Interviewer: The target is a cytochrome c5 family protein from Pseudomonadota: MMRRLLLVPAVLLLAACQSEPPPAKPLTPEQSAALKPAGVRLAGLYEQACKSCHTVPDTGAPLTGDRTQWDARWAKGEAALLESTIRGLNGMPAGGQCFACSPDDYTALIRFMAGRD

The starting binder is a nanobody, numbered sequentially rather than by an antibody scheme: EVQLVESGGGLVQAGGSLRLSCAASGFTSDEYIIYWYRQAPGKEREWVAAIFSAGYTLYADSVKGRFTISRDNSKNTVYLQMNSLKPEDTAVYYCNVLLKINPGDAEEYWGQGTQVTVSS

Predicted structure:
């Protein structure tokens, strides 16, 4: 019985599994403050409940859109981020004092601030 | 004067159920979040569940699928239905409200707590 050795060519798709893109660069507070979520409702909620802390340095809050601050938090998972938002965390008040936010509003706001929308 | 009074705690065997009540009075706003927290001996207080004045509910992962928060506006009472209880659920359970006063301004009130003990 002759066994043929099959040479399987390397799949070019393995070369497409390169490392992640270069690390994100930090935003200035001015660059962060220029960002807004899509839609009038979400932009209004963000302005009223989130923006005052998430676009100012030295509050302990990660700056909106600054993935150098958000990526480690995002790695904890969306469910963990939502829970921290609802119960409060350190200097962040419970629920961000967003009394009109639904769970979907919170999820969308967190994704927007974390640069994931 | 805002008051929160918890009741319904007690001793129950593992796998059993209890329903806690939080009777609320004196709210000066119809915009609020009501929380249940719990604190086991020697541990930090932890969040359990929340209900918004708009009716939205949220749960900590440790209780999701076992506990249900609900509200009866006619009685100004919030409930925590606790099913499939475990010894790890043994704690003092606190009702807490974050009450909107003005945009960006809220007040927080706590009940005195009710003891839940789950025996194995």
């Amino acid at each position: 019985m002759m066994r043929r050795l099959l040479l399987v060519p390397a799949v070019l798709l393995l070369a497409a599994c390169q490392s992640e893109p270069p690390p994100a660069k930090p935003l200035t507070p001015e660059q962060s403050a220029a960002l807004k979520p899509a839609g009038v409702r979400l932009a209004g909620l963000y302005e009223q409940a989130c923006k005052s802390c998430h676009t100012v340095p030295d509050t302990g809050a990660p700056l909106t859109g600054d993935r150098t601050q958000w990526d480690a938090r995002w790695a904890k998972g969306e469910a963990a981020l939502l829970e921290s938002t609802i119960r409060g965390l350190n200097g962040m008040p419970a629920g961000g004092q967003c009394f009109a936010c639904s769970p979907d509003d919170y999820t969308a706001l967190i994704r927007f601030m974390a640069g994931r929308d | 004067e805002v008051q929160l009074v918890e009741s319904g705690g007690g001793l129950v065997q593992a796998g059993g159920s209890l329903r806690l009540s939080c009777a609320a009075s004196g709210f000066t706003s119809d915009e609020y979040i009501i929380y249940w927290y719990r604190q086991a001996p020697g541990k930090e207080r932890e969040w359990v569940a929340a209900i918004f004045s708009a009716g939205y509910t949220l749960y900590a992962d440790s209780v999701k699928g076992r506990f249900t928060i609900s509200r009866d506006n006619s009685k100004n009472t919030v409930y925590l239905q606790m099913n499939s209880l475990k010894p790890e659920d043994t704690a003092v359970y606190y009702c807490n409200v974050l009450l909107k006063i003005n945009p960006g301004d809220a007040e927080e009130y706590w009940g005195q707590g009710t003891q839940v003990t789950v025996s194995s």

Where do they meet?

Designer: The site combines the target's helical residues E83, I86, R87, P103 and Y106 with a loop running from A94 to S102. The binder's Y35, W47, F52 and L58 gather around target I86, its Y56 lies along target C101 to P103, and its I33, L98, K100 and A106 meet target F99. All structures and outcomes here are computed, with a predicted interface score standing in for experiment.

Interviewer: What does F52N do in CDR2?

Designer: It is predicted to stabilize the complex and becomes the incumbent. The phenylalanine rests on target I86 and Y106, whereas asparagine meets target F99 and hydrogen-bonds to the C101 backbone. Binder S53 gains a hydrogen bond to the target's F99 backbone, and binder A54 and Y56 reach target A100. Binder A106 leaves target F99, and binder D61 no longer sits near the like-charged target E83. A small polar residue seems to let CDR2 settle against the target loop.

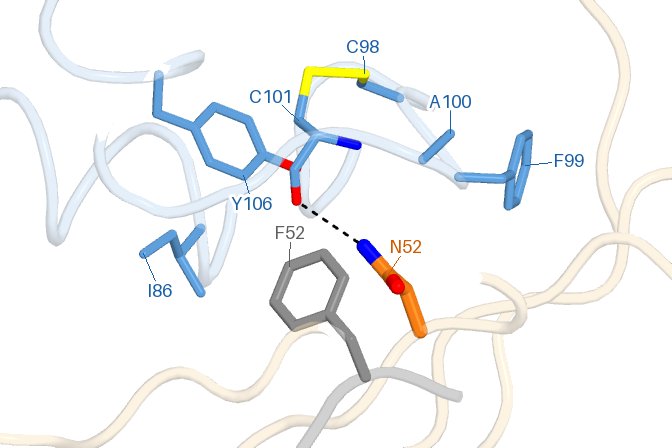
F52N, with the old side chain in gray, the new in orange, and target residues including I86, F99, C101 and Y106 in blue. These views use one predicted model apiece and draw its polar contacts as dashes; only those that persist from model to model count as bonds in the text.

Interviewer: And P103Y in the binder's CDR3?

Designer: Predicted affinity is essentially unchanged, so the incumbent stays. The proline has no consistent partner, and tyrosine only grazes target Q48, outside the main site.

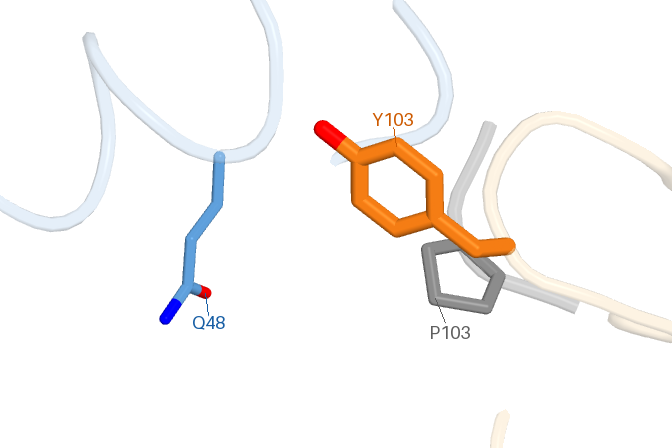
Binder P103Y with target Q48.

Interviewer: How does Y56S fare in CDR2?

Designer: It is far inferior by the score. The tyrosine lies across target A100, C101 and S102, and with serine no reliable binding arrangement emerges. A hydroxyl alone probably cannot replace the ring's broad surface.

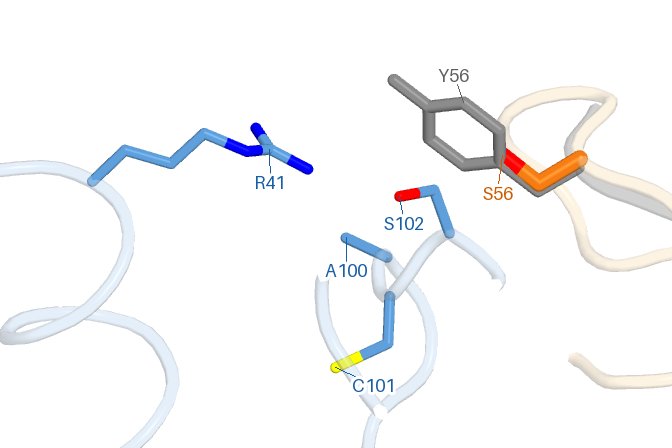
Y56S with target R41, A100, C101 and S102.

Interviewer: What about N52Y?

Designer: Predicted affinity decreases. Tyrosine touches and hydrogen-bonds to target Y106, but gives up asparagine's contacts with target F99 and C101. Binder S53 loses its hydrogen bond, and binder A54 and Y56 leave target A100. Like the original phenylalanine, this ring may hold CDR2 away from the loop.

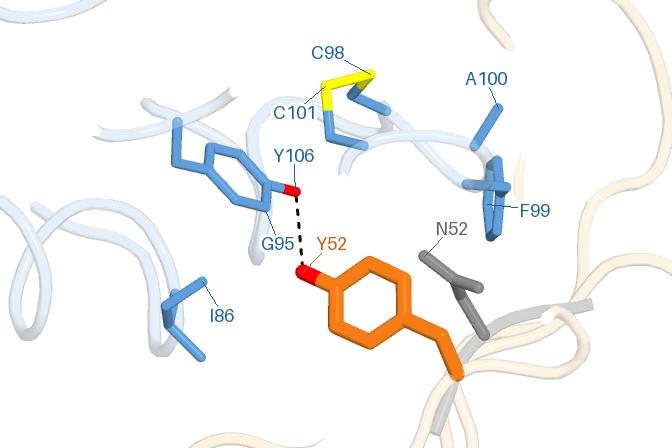
N52Y with target residues including F99, A100, C101 and Y106.

Interviewer: What happens with L98Y in CDR3?

Designer: The design is level with the incumbent by the score and is not kept. Leucine already covers target A94 and F99. Tyrosine retains both and adds target P93, so there appears to be room for a ring but little reward for it.

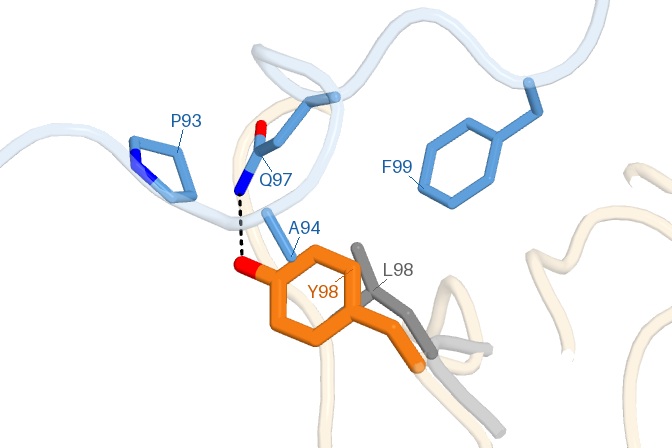
L98Y with target P93, A94, Q97 and F99.

Interviewer: And Y32I in CDR1?

Designer: That is predicted to destabilize the complex greatly. The tyrosine only brushes target F99, yet the isoleucine design cannot be placed with confidence. So faint a contact does not explain the loss, though the ring might support CDR1's own shape.

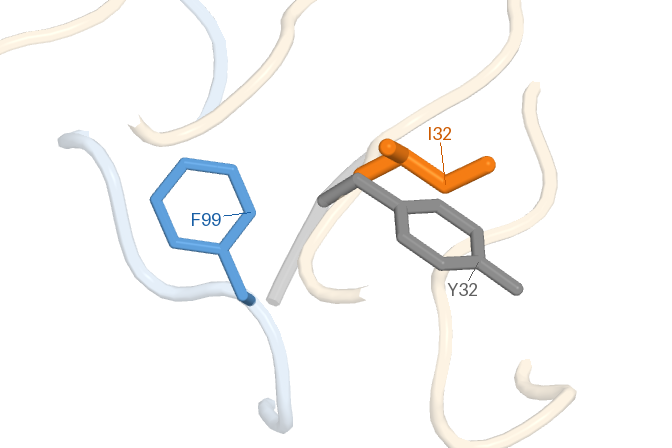
Y32I with target F99.

Interviewer: How does Y35S compare?

Designer: It is inferior by the score. Tyrosine sits against target I86 and A94 and hydrogen-bonds to the backbone at I86 and G95. Serine holds no lasting contact, and binder W47 also loses target E83. The ring apparently both fills space and carries the hydroxyl far enough to reach the backbone.

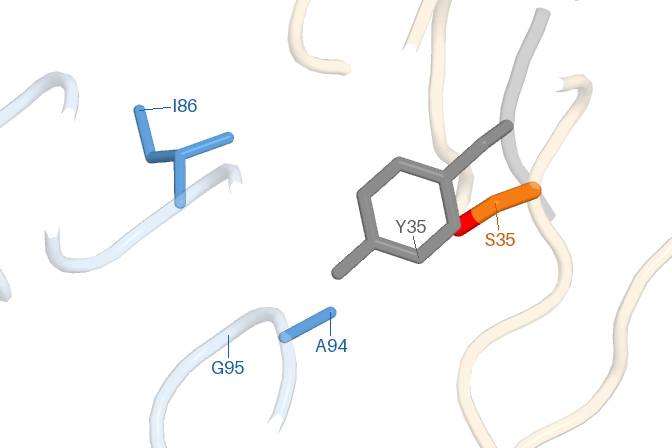
Y35S with target I86, A94 and G95.

Interviewer: What does Y56V give?

Designer: A steep decrease in predicted affinity. Tyrosine's contacts with target A100 to S102 give way to an uncertain placement of the binder. Valine is hydrophobic but short and branched, so together with serine it suggests that this position needs a large, flat side chain.

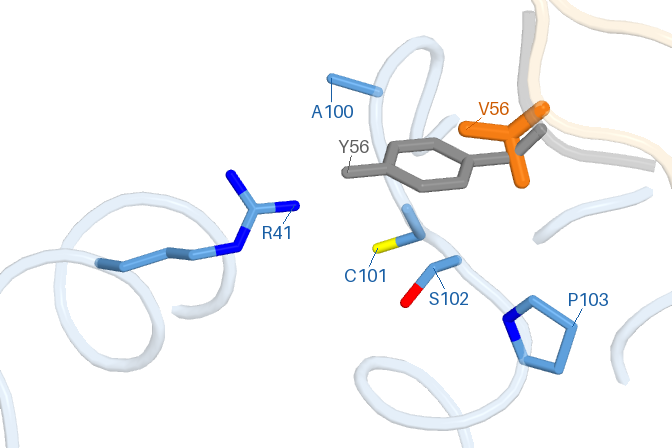
Y56V with target R41 and A100 to P103.

Interviewer: And N52K?

Designer: It is predicted to destabilize the complex. Lysine keeps a hydrogen bond to the target's C101 backbone and adds others to the C98 backbone and Y106. However, position 52 leaves target F99, as do binder E31 and S53, and binder A54 leaves target A100. The longer chain seems to satisfy its own partners at its neighbors' expense.

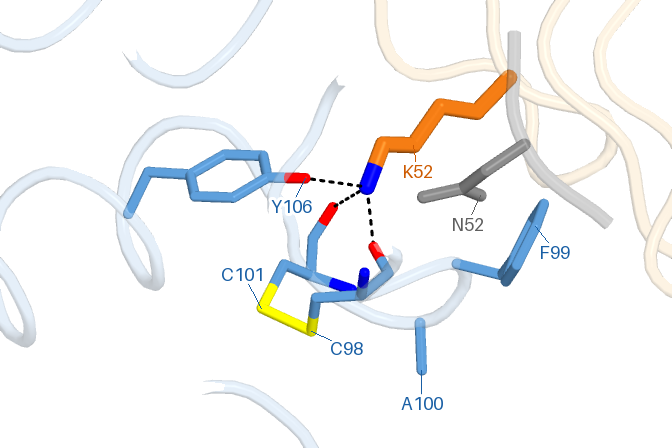
N52K with target C98 to C101 and Y106.

Interviewer: What is the effect of E31P in CDR1?

Designer: The design is far inferior by the score. Glutamate leans on target F99, while proline yields no trustworthy arrangement. Proline restricts the backbone and removes its amide hydrogen, which could distort CDR1.

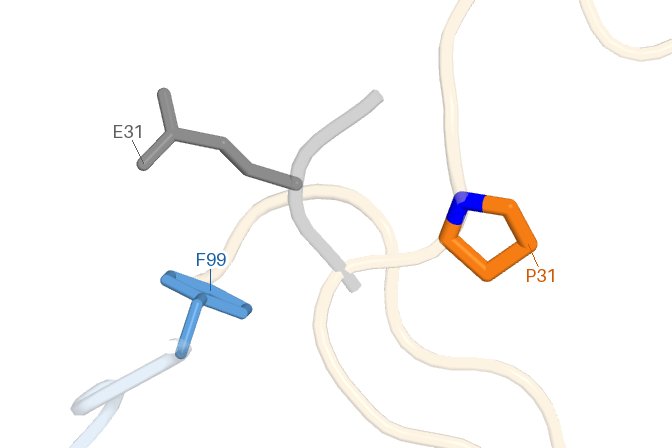
E31P with target F99, the variant overlaid on the earlier design's pose.

Interviewer: How about N52V?

Designer: Predicted affinity decreases sharply. Asparagine engages target F99 and the C101 backbone, but with valine the binder's position is unresolved. Valine is similar in size and has no side-chain hydrogen-bonding group, so compactness alone appears insufficient. Of the residues tried here, only asparagine is both short and polar.

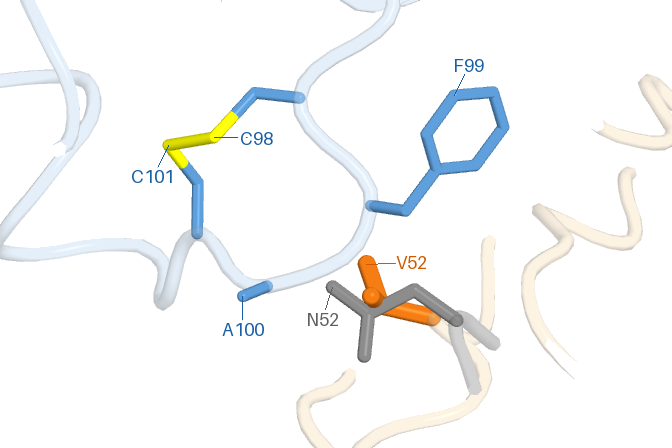
N52V with target C98 to C101.

Interviewer: What does L58F do in CDR2?

Designer: It is predicted to stabilize the complex substantially, making F52N+L58F the incumbent. Leucine touches target I86, P103 and Y106, and phenylalanine keeps these while adding S102. The broader ring plausibly fills this largely hydrophobic patch more completely, with no contact lost elsewhere.

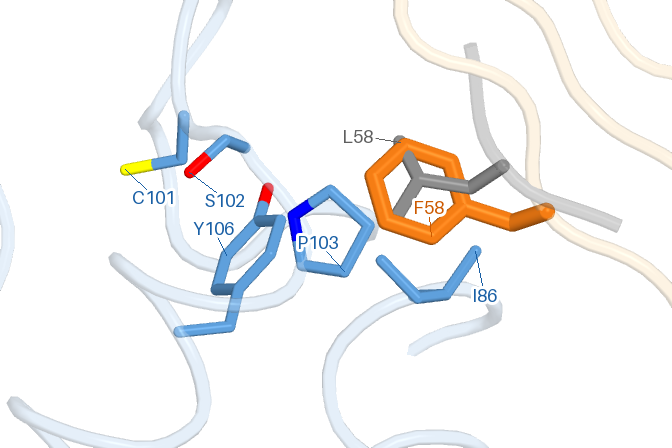
L58F with target I86, C101, S102, P103 and Y106.

Interviewer: And binder P103Y on this background?

Designer: Again the design ties with the incumbent by the score, and proline stays. Where proline has no regular contact, tyrosine skims target E47 and Q48, apparently too lightly to matter.

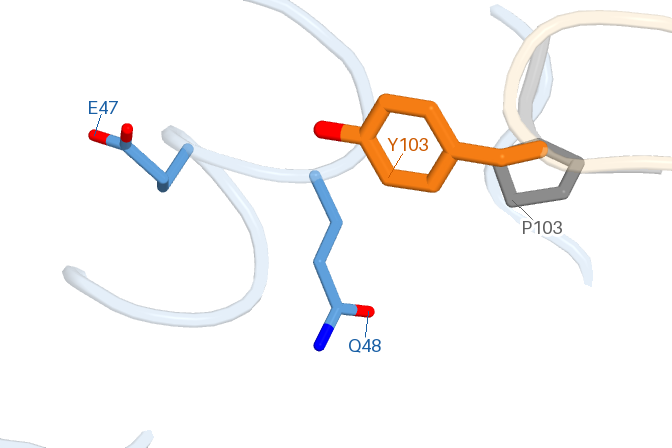
Binder P103Y with target E47 and Q48.

Interviewer: What about I33M in CDR1?

Designer: Predicted affinity holds about steady, so it is not adopted. Isoleucine presses on target F99, while the flexible methionine lightly touches target G95, C98, F99 and Y106. Several glancing contacts seem worth about as much as one firm one.

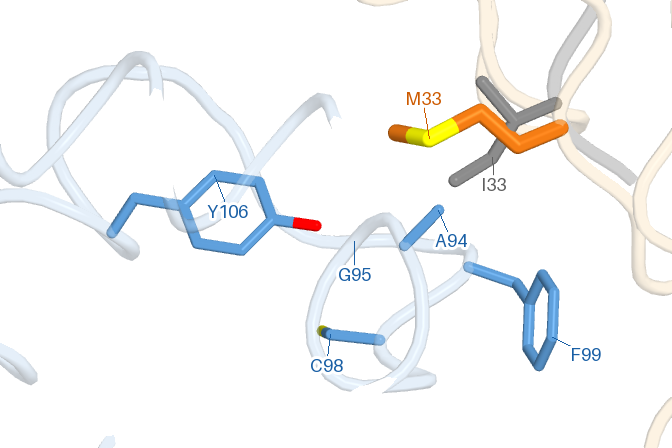
I33M with target A94, G95, C98, F99 and Y106.

Interviewer: How does E31P fare alongside F58?

Designer: It is predicted to destabilize the complex severely here too. This time proline retains glutamate's contact with target F99, but binder L98 loses target A94. That change hardly accounts for so large a drop, and backbone strain or the missing carboxylate remain possibilities.

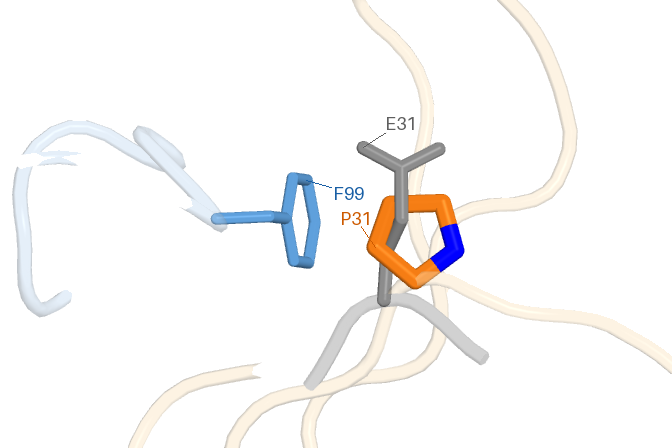
E31P with target F99.

Interviewer: And K100V in CDR3?

Designer: It is far inferior by the score. Both lysine and valine touch target F99, so the contacts leave this unexplained. Lysine's long hydrocarbon stem may suit the ring better, or valine may alter CDR3's conformation.

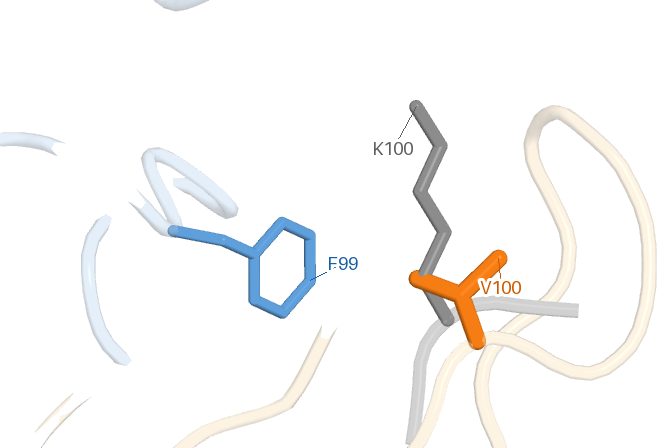
K100V with target F99, the old binder overlaid on the new pose.

Interviewer: What happens with Y56F?

Designer: Predicted affinity is about the same, and tyrosine is retained. Both rings cover target A100 through P103. Set beside serine and valine, this suggests that the aromatic surface matters and the hydroxyl is dispensable.

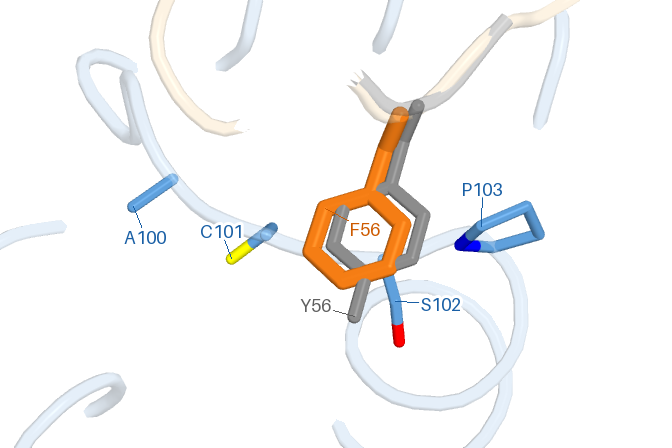
Y56F with target A100 to P103.

Interviewer: And G104W in CDR3?

Designer: It is predicted to leave stability much as it is, so the incumbent stands. Glycine and tryptophan alike make only marginal contact with target Q97. The added bulk presumably finds no pocket to fill.

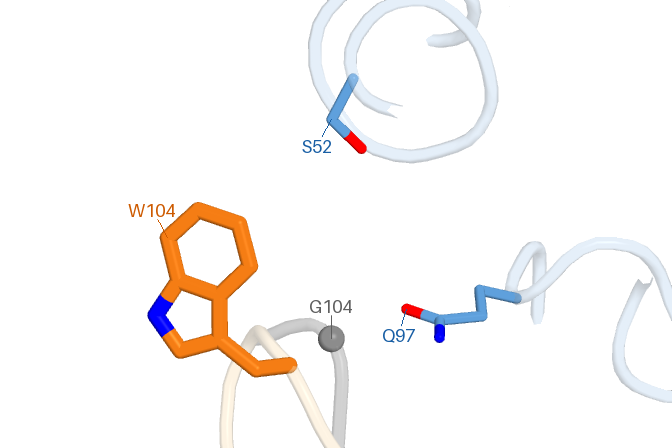
G104W with target S52 and Q97.

Interviewer: How does S53R compare in CDR2?

Designer: Predicted affinity decreases. Serine hydrogen-bonds to the target's F99 backbone, whereas arginine makes that link through its own backbone. Binder N52 gains contact with target A100, without making up the difference. A small hydroxyl probably suits this close approach better than a long, charged chain.

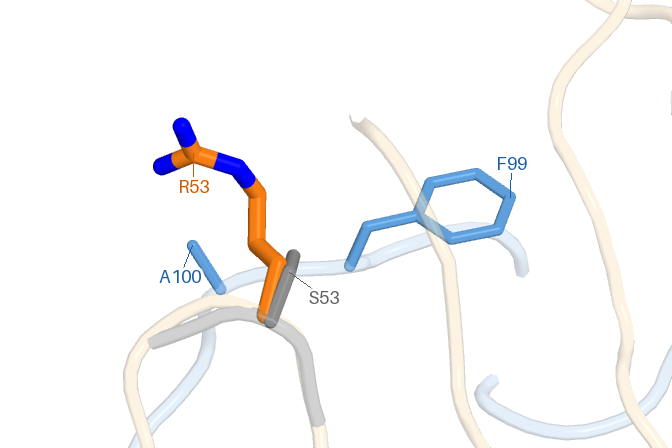
S53R with target F99 and A100.

Interviewer: Which design is best overall?

Designer: F52N+L58F, which is far superior to the start by the score, although its predicted interface carries only moderate confidence. Its sequence is: EVQLVESGGGLVQAGGSLRLSCAASGFTSDEYIIYWYRQAPGKEREWVAAINSAGYTFYADSVKGRFTISRDNSKNTVYLQMNSLKPEDTAVYYCNVLLKINPGDAEEYWGQGTQVTVSS

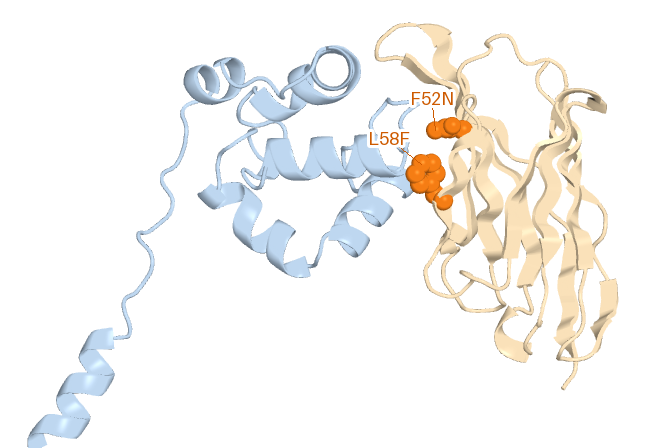
The whole final complex, with the target pale blue, the binder pale orange and the side chains that differ from the start as orange spheres.

Interviewer: What does this target want from a binder?

Designer: The predictions favor short polar residues facing the target loop's backbone, with binder N52 bonding to target C101 and binder S53 to target F99. They favor aromatic rings nearby: tyrosine or phenylalanine at binder 56 over target A100 to P103, phenylalanine at 58 over target I86, P103 and Y106, and tyrosine at 35 reaching the target's I86 backbone. Binder W47 covers the helix at target E83, I86 and R87, though no substitution tests it.

Around target F99, they favor keeping binder E31, Y32 and K100, while binder 33 and 98 tolerate the other hydrophobic residues tried. Extra bulk at binder 103 or 104 brings no predicted benefit. The choices to avoid in the binder are proline at 31, isoleucine at 32, valine at 100, small side chains at 35 or 56, arginine at 53, and anything long, aromatic or purely hydrophobic at 52.